The starting design is a nanobody modelled against the sulfur carrier protein ThiS from a Deltaproteobacteria bacterium. All structures and binding effects here are model predictions, and experiments might show something different.

Target sequence: MTIRVRLNGVERTFEDGTTVAAMLERLGRSPRWAAVERNRQVVPRAEFDRVTLEDGDVLEVVQLVGGG

Starting nanobody sequence: QVQLVETGGGSVQAGDSLTLSCAASERIFYIEAEGWYRQVPGKEREPVAALFEKFGKTNYADSVEGRFTISRDNAKNTMYLRMSSLKPEDTAVYYCAAKGRHIFSSNTRYWGQGTQVTVSS

This is the structural model for those sequences.
């Protein structure tokens, strides 16, 4: 089952049960060097492995160095 | 355009402290993240410390956690890396970097030229 989220203003799909950490790794992003806000709440880095994405989530991801 | 300039590098002995500074030539508006990288010859540049201003968070590489502190002085438009308990393994060229927006520029990423830090045992 897939879910749809809005990631940095662009629609993306993930499998149900995908964690924030898994999302970042699938996108080729280092979880250690990224910061994430989910539905306008900062996700603590210690919780990246536990917090799962939900259908309709609005996500903002910022990394220290990136193309965009 | 904005230029970042590192200062404060040099040669020190193991156990010493050193503070690096990173000054921007013009203010970067809406800074999302900034930080420090280092590069040992023959290896890839690696992140060392990050300050995620948008979210009020800091992160450090495992190898420097507890020894290095990143901070910013907005009045001086300057970022710092305070390095204590330095080890020979910390020897590298250190680069500062920032991600943010300038009102009249499409460029969102800024790098410094690097400063050498050498730690002798």
């Amino acid at each position: 089952m897939t879910i749809r989220v809005r990631l940095n203003g662009v629609e993306r799909t993930f499998e149900d049960g995908t964690t924030v950490a898994a999302m970042l790794e699938r996108l080729g992003r280092s979880p250690r060097w990224a910061a994430v806000e989910r539905n306008r709440q900062v996700v603590p880095r210690a919780e990246f492995d536990r917090v799962t994405l939900e259908d309709g989530d609005v996500l903002e991801v910022v990394q220290l160095v990136g193309g965009g | 355009q904005v230029q970042l300039v590192e200062t404060g590098g040099g040669s020190v002995q193991a156990g010493d402290s050193l503070t690096l500074s990173c000054a921007a030539s013009e203010r970067i508006f809406y800074i999302e993240a900034e930080g420090w990288y280092r590069q040992v010859p023959g290896k890839e540049r690696e992140p060392v410390a990050a300050l995620f201003e948008k979210f009020g968070k800091t992160n450090y590489a495992d190898s420097v956690e507890g020894r290095f502190t990143i901070s910013r002085d907005n009045a001086k438009n300057t970022m710092y890396l305070r390095m204590s308990s330095l080890k020979p393994e910390d020897t590298a060229v250190y680069y500062c970097a920032a991600k943010g927006r300038h009102i009249f520029s499409s460029n969102t990423r800024y790098w410094g030229q690097g400063t050498q830090v050498t730690v002798s045992s």

Residues are numbered sequentially along each chain, not by an antibody scheme. The binder's CDR2 lies across the target's strands: F52 packs against target W33, A34, A35 and V62, F55 covers target A35, V36, E37, V42 and V62, and K57 rests on target V42. Binder N59 and Y60 hydrogen bond to target R32, which also forms a salt bridge with binder D62. Binder P47, A50 and N59 flank target W33. Near the target's C-terminus, L64 and V65 lie against a surface formed by binder A33, Y37, A50 and W111.

## Variant 1: G35I

Assuming the binder acquires G35I, its complex with the target is predicted to be less stable. Binder G35, in CDR1, only grazes target L64, and with isoleucine there the model finds no reliable binding pose. A branched side chain probably takes up room that L64 needs. The starting sequence remains the working design.

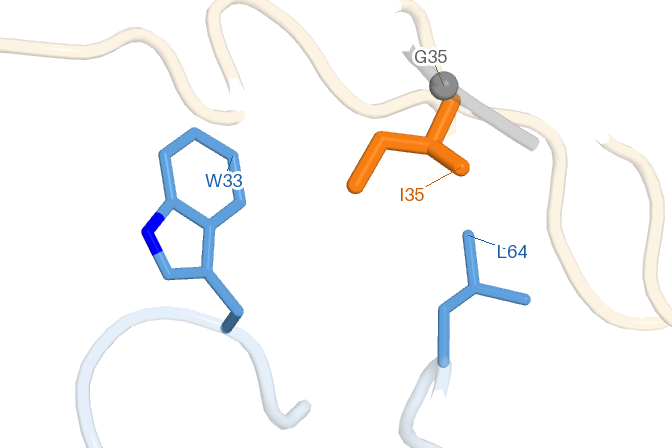
G35I near target W33 and L64, with the old side chain in gray, the new one in orange and target residues in blue. In every panel, a dashed line is a polar contact in that particular model; the description keeps to bonds found in a majority of the models.

## Variant 2: K54R

With K54R in place, the binder appears in the model to match the working design. The CDR2 lysine brushes target E60 and V62, whereas arginine forms a salt bridge with target E37. Binder K57 also gains a hydrogen bond to the backbone of target A34 but comes close to the like-charged target R45, which may offset the gains. The replacement is not kept.

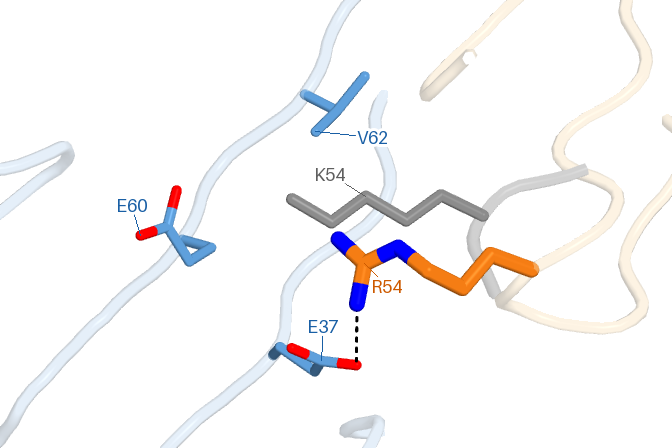
K54R beside target E37, E60 and V62.

## Variant 3: K57V

After K57V, the binder is predicted to hold the target more tightly than the working design does. Valine keeps only a trace of the lysine's packing on target V42, and binder F55 loses target V36. However, binder N59 gains a hydrogen bond to target R45, and binder A61 settles against target W33. Removing a positive charge near R45 may let this stretch of the binder sit more comfortably. K57V enters the working design.

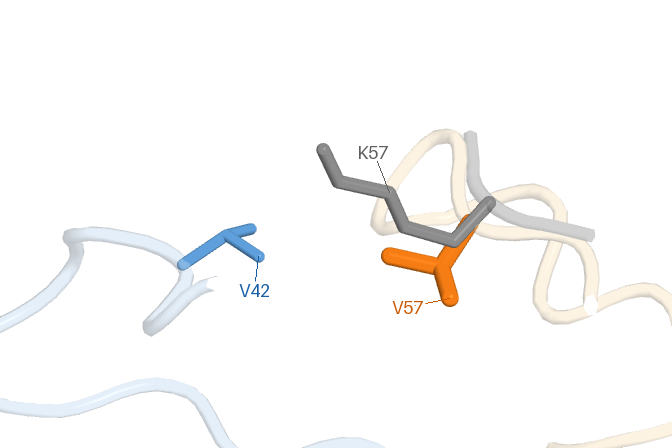
K57V next to target V42.

## Variant 4: N59L

N59L leaves predicted binding essentially where it was. Leucine still packs on target W33 but cannot make the asparagine's hydrogen bonds to target R45 and the backbone of target R32. Either those bonds add little, or a more hydrophobic contact with the tryptophan compensates. N59 stays.

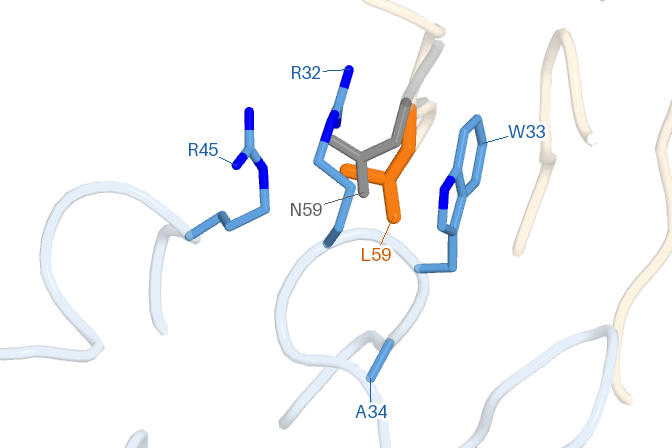
N59L among target R32, W33, A34 and R45.

## Variant 5: R109P

If the binder is given R109P, it is expected to bind about as well as before. At this CDR3 position, proline packs on target V65 just as arginine does. A valine offers only hydrocarbon contact, so the arginine's charge seems dispensable. The working design is unchanged.

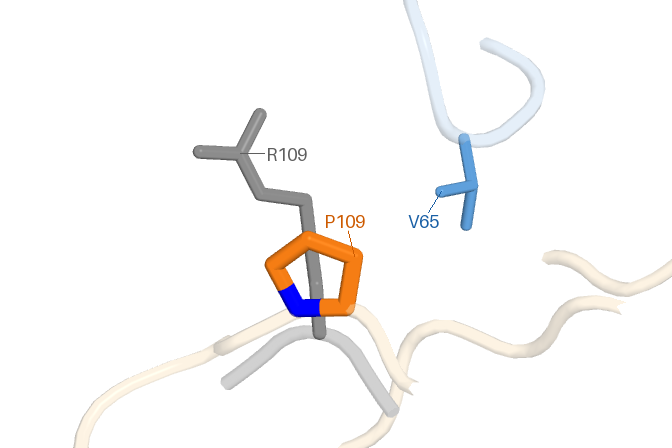
R109P beside target V65.

## Variant 6: R109V

Assuming the binder takes on R109V, the modelled complex is about as stable as before. Valine also packs on target V65, and binder A97 loses its contact with that residue at no evident cost. The replacement is not adopted.

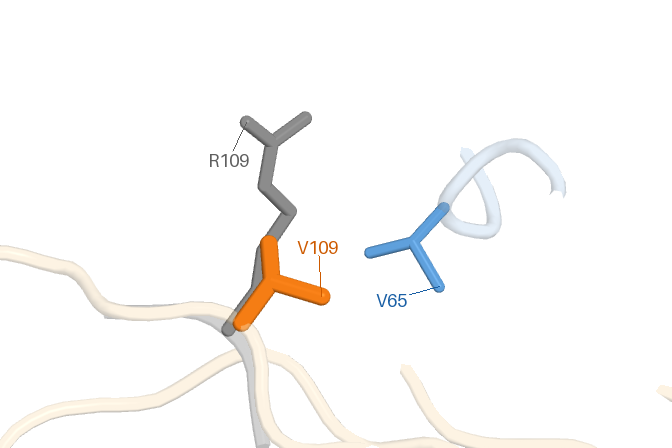
R109V alongside target V65.

## Variant 7: R109T

With R109T in place, the binder appears to equal the working design in predicted binding. Threonine makes only glancing contact with target V65, while binder F52 loses target L64 and binder A97 loses target V65. These peripheral contacts seem to matter little, and R109 stays.

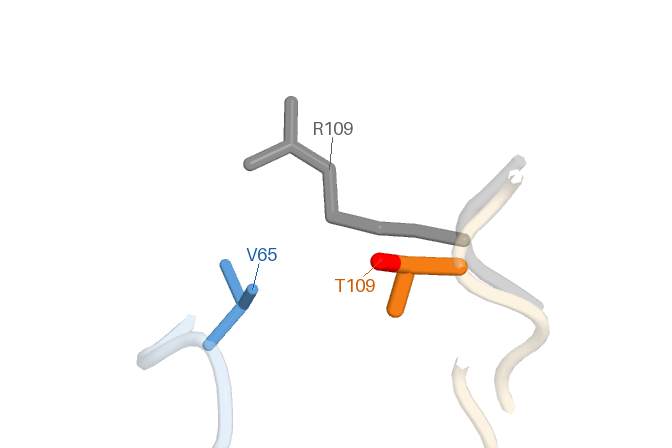
R109T near target V65.

## Variant 8: F52K/N59F

After F52K/N59F, the binder's predicted hold on the target is far looser, and no convincing pose emerges. In the working design, F52 lies against target A34, A35, V62, Q63 and L64, a largely nonpolar patch where a lysine's charge would be costly to bury. Phenylalanine at 59 also lacks the asparagine's ability to bond with target R32 and R45. Either replacement could be responsible, and both are dropped.

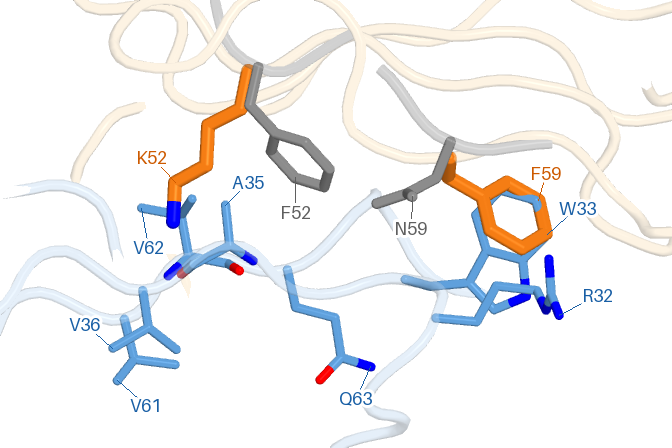
F52K/N59F laid onto the earlier design's pose, with target residues including R32, W33, A35, V62 and Q63.

## Variant 9: A98P/K99L

A98P/K99L, in CDR3, impairs predicted binding. Proline gives up the alanine's marginal contact with target V65, and leucine packs on target L64 where the lysine packed on V65. Binder A97 and W111 lose V65 as well. Proline may distort the base of the loop, although the two replacements are not tested separately. Neither is kept.

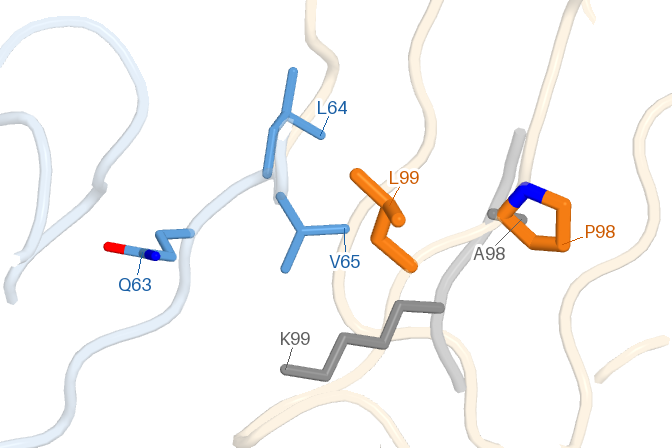
A98P/K99L near target Q63, L64 and V65.

## Variant 10: F55L/N59R

If the binder is given F55L/N59R, it is predicted to bind the target better. Leucine keeps target A35 and E37 but gives up V42 and V62. Arginine hydrogen bonds to the backbones of both target R32 and A34, and packs along target R32, W33 and R45. Its long side chain and several donor groups suit exposed backbone carbonyls, perhaps enough to outweigh the like charge of R45.

Elsewhere, binder Y37 gains a hydrogen bond to the backbone of target L64 and binder V57 reaches target A35, while some packing on target L64 and V65 is lost. The gain belongs to the pair, and both replacements join K57V in the working design.

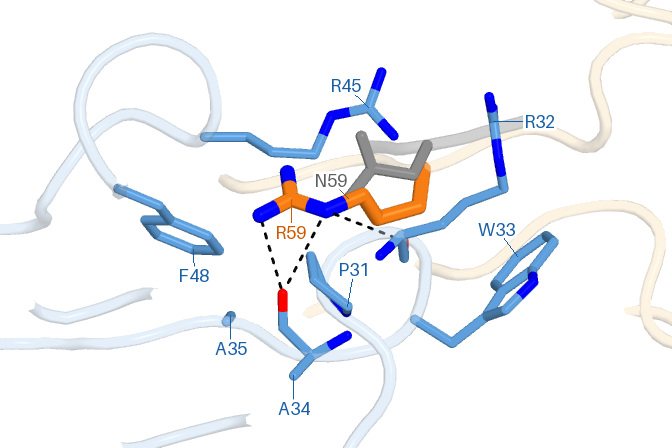
N59R among target R32, W33, A34, A35 and R45.

## Variant 11: L55P/R109N

Assuming the binder acquires L55P/R109N, the complex is predicted to be less stable. Proline keeps target A35 and E37 and adds V42, and asparagine packs on target V65 where the arginine only skimmed target G67. Binder A50 and F52 gain packing, but the Y37 hydrogen bond and the V57 contact with target A35 disappear. Because position 109 has tolerated other residues, strain from proline in the CDR2 turn is the likelier cause. The pair is set aside.

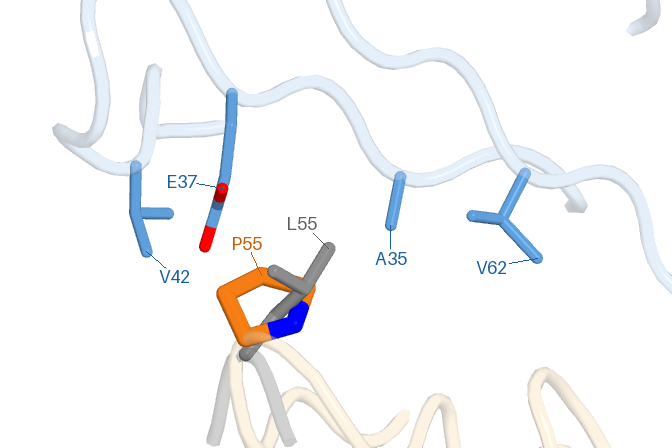
L55P beside target A35, E37, V42 and V62.

## Variant 12: R109T

With R109T in the current background, the binder again appears to match the working design in the model. A faint contact with target G67 is exchanged for one with V65. Binder A97 and W111 gain packing on target L64 and V65, respectively, and binder Y37 loses its hydrogen bond to L64, which suggests that this bond is not essential. R109 is retained.

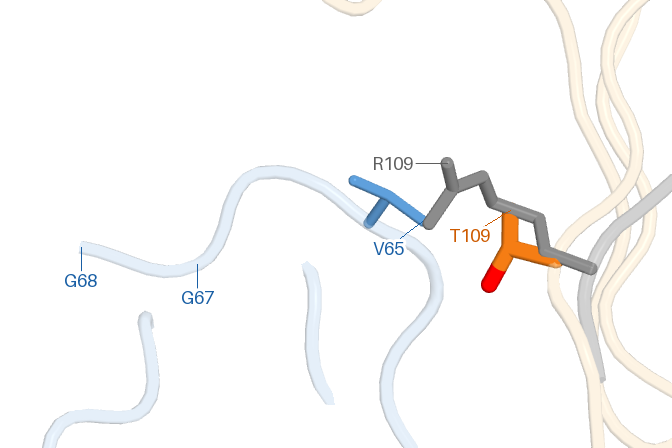
R109T near target V65, G67 and G68.

## Variant 13: R59N/R109T

After R59N/R109T, the binder is expected to hold the target more loosely than the working design does. Asparagine keeps the backbone bond to target R32 and the packing on W33, but loses the bond to target A34 and the packing along R32 and R45. Threonine again just reaches target V65. Since R109T alone is neutral in this background, the loss points to position 59, and the arginines stay.

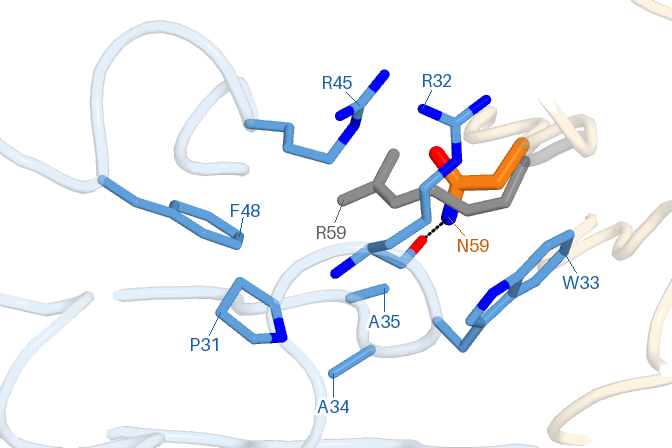
R59N among target R32, W33, A34, A35 and R45.

## Variant 14: F52T/R59F

F52T/R59F sharply impairs predicted binding. Threonine still touches target A35 and V62 but loses Q63 and offers much less nonpolar surface. Phenylalanine at 59 packs widely, on target R32 through A35 and on R45, yet makes neither backbone hydrogen bond. New bonds from binder K99 and R109 to the backbone of the target's tail do not compensate. As in variant 8, positions 52 and 59 change together, so their effects cannot be separated. Both replacements are discarded.

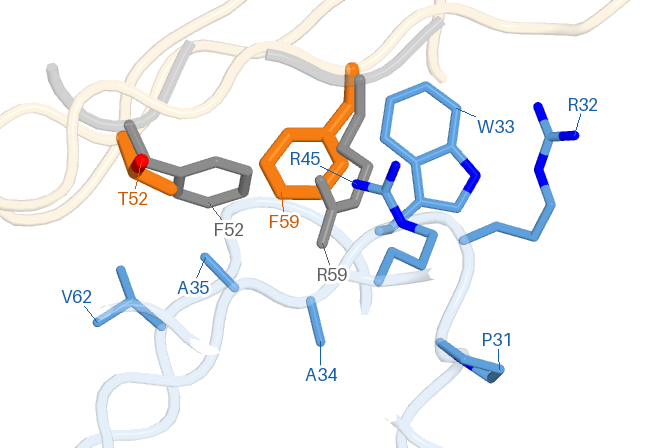
F52T/R59F with target R32, W33, A34, A35, R45 and V62.

## Variant 15: E34I/F52W

If the binder is given E34I/F52W, the model expects it to bind the target worse. Binder position 34 stays at the fringe of target L64. Tryptophan spreads over target W33, A34, A35, V62 and L64 and hydrogen bonds to the V62 backbone, but binder L55, V57 and R59 lose packing on target E37, A35 and R32, respectively. The larger ring may lift its CDR2 neighbors away, though E34I could also contribute. Neither is carried forward.

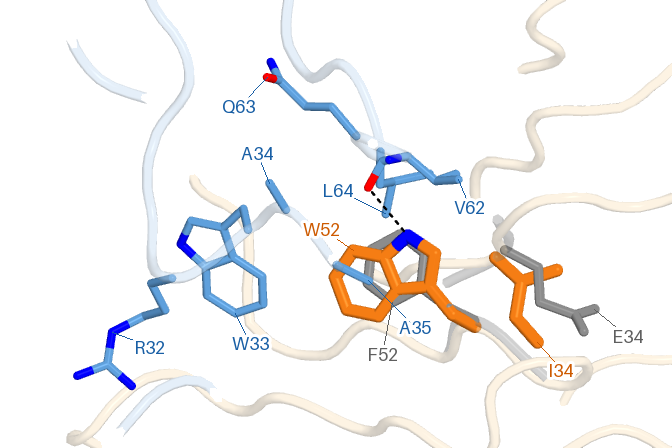
E34I/F52W with target W33, A34, A35, V62 and L64.

## Variant 16: F29Y

Assuming the binder acquires F29Y, the modelled complex is about as stable as before. Neither residue at this CDR1 position makes a lasting contact with the target, so the added hydroxyl has no partner there. F29 stays.

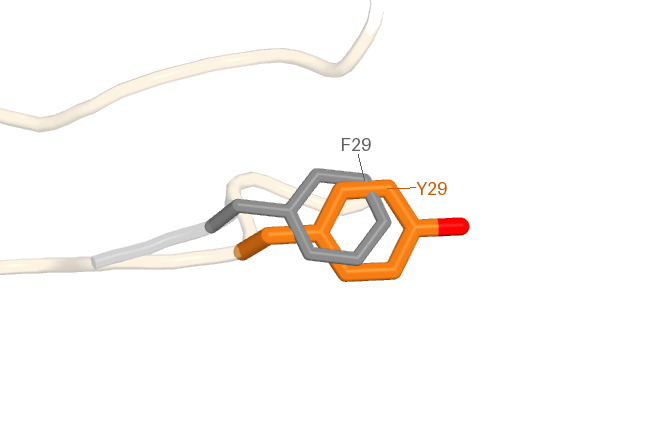
F29Y, with no target residue close enough to be drawn.

## Variant 17: E32I/R59Q

With E32I/R59Q in place, the binder appears to match the working design in predicted binding. Isoleucine packs on target V62, which the glutamate only brushed. Glutamine keeps target W33 and the backbone bond to A34, but gives up target R32 and R45, along with the like-charge pairing. Binder K99 and R109 gain contacts with the target's tail, while binder L55 and V57 lose some packing. Glutamine may be an adequate substitute, or E32I may mask a loss. The pair is not adopted.

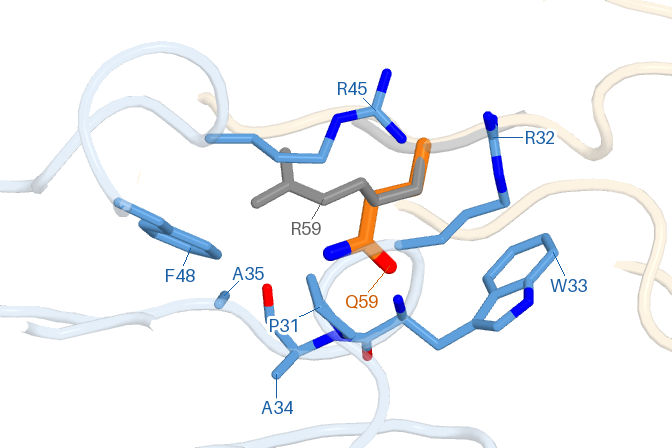
R59Q among target R32, W33, A34, A35 and R45.

## Variant 18: G35Q

After G35Q, the binder's predicted hold on the target is far looser, and the model cannot place it with confidence. A flexible polar side chain thus fares badly where a hydrophobic one did, suggesting that the glycine's value lies in leaving space beside target L64. G35 is retained.

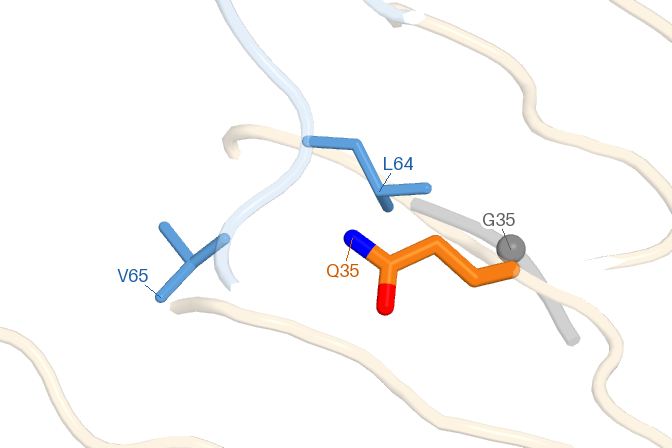
G35Q near target L64 and V65.

## Variant 19: I28L/K54R

I28L/K54R improves predicted binding. Binder position 28 stays out of steady contact with the target. K54 has no lasting partner in this background, whereas arginine forms a salt bridge with target E37, and binder Y37 loses its bond to target L64. The salt bridge is the most visible gain, but K54R alone was neutral in variant 2. The altered CDR2 may now accommodate it better, or I28L may act indirectly. Both are kept.

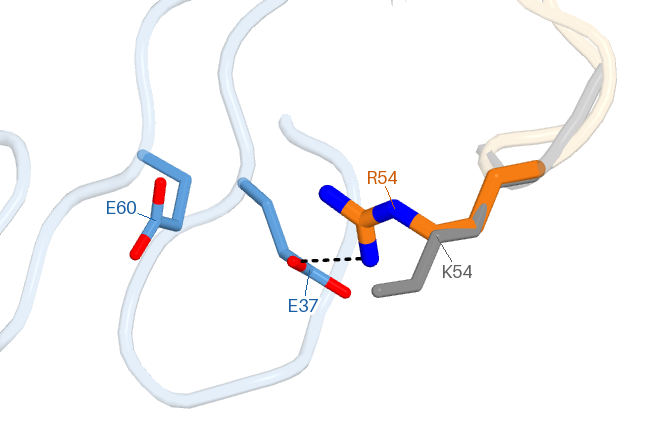
K54R beside target E37 and E60.

## The final design

The best design overall carries I28L/K54R/F55L/K57V/N59R. It is predicted to bind far better than the starting nanobody, although confidence in its modelled interface is only moderate.

Final sequence: QVQLVETGGGSVQAGDSLTLSCAASERLFYIEAEGWYRQVPGKEREPVAALFERLGVTRYADSVEGRFTISRDNAKNTMYLRMSSLKPEDTAVYYCAAKGRHIFSSNTRYWGQGTQVTVSS

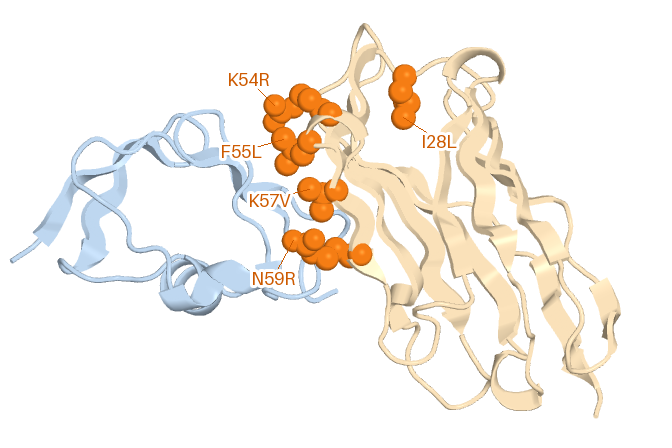
The whole final complex, with the target in pale blue, the binder in pale orange and the side chains that differ from the start as orange spheres.

## What the predictions favor

The predictions favor a binder that covers the target's nonpolar patch at A35 and V62 with phenylalanine at position 52, flanked by leucine at 55 and a small, uncharged residue at 57. At 59 they favor arginine, which lies along target W33 and bonds to the backbones of R32 and A34; glutamine, tested only alongside E32I, may also serve. Arginine at 54 can pair with target E37, though its own benefit is unproven. Binder P47, A50, Y60 and D62, never varied, hold target W33 and R32, while binder Y37 and W111 receive the target's tail at L64 and V65.

The clearest thing to avoid is bulk at binder position 35, where glycine appears to leave room for target L64. Every variant that replaces F52 or puts proline at 55 or 98 is also predicted to bind worse, although each carries a second replacement. The changes tried alone at 29 and 109 offer no predicted gain, and extra contacts are no guarantee of one, especially when they come at the expense of the CDR2 fit.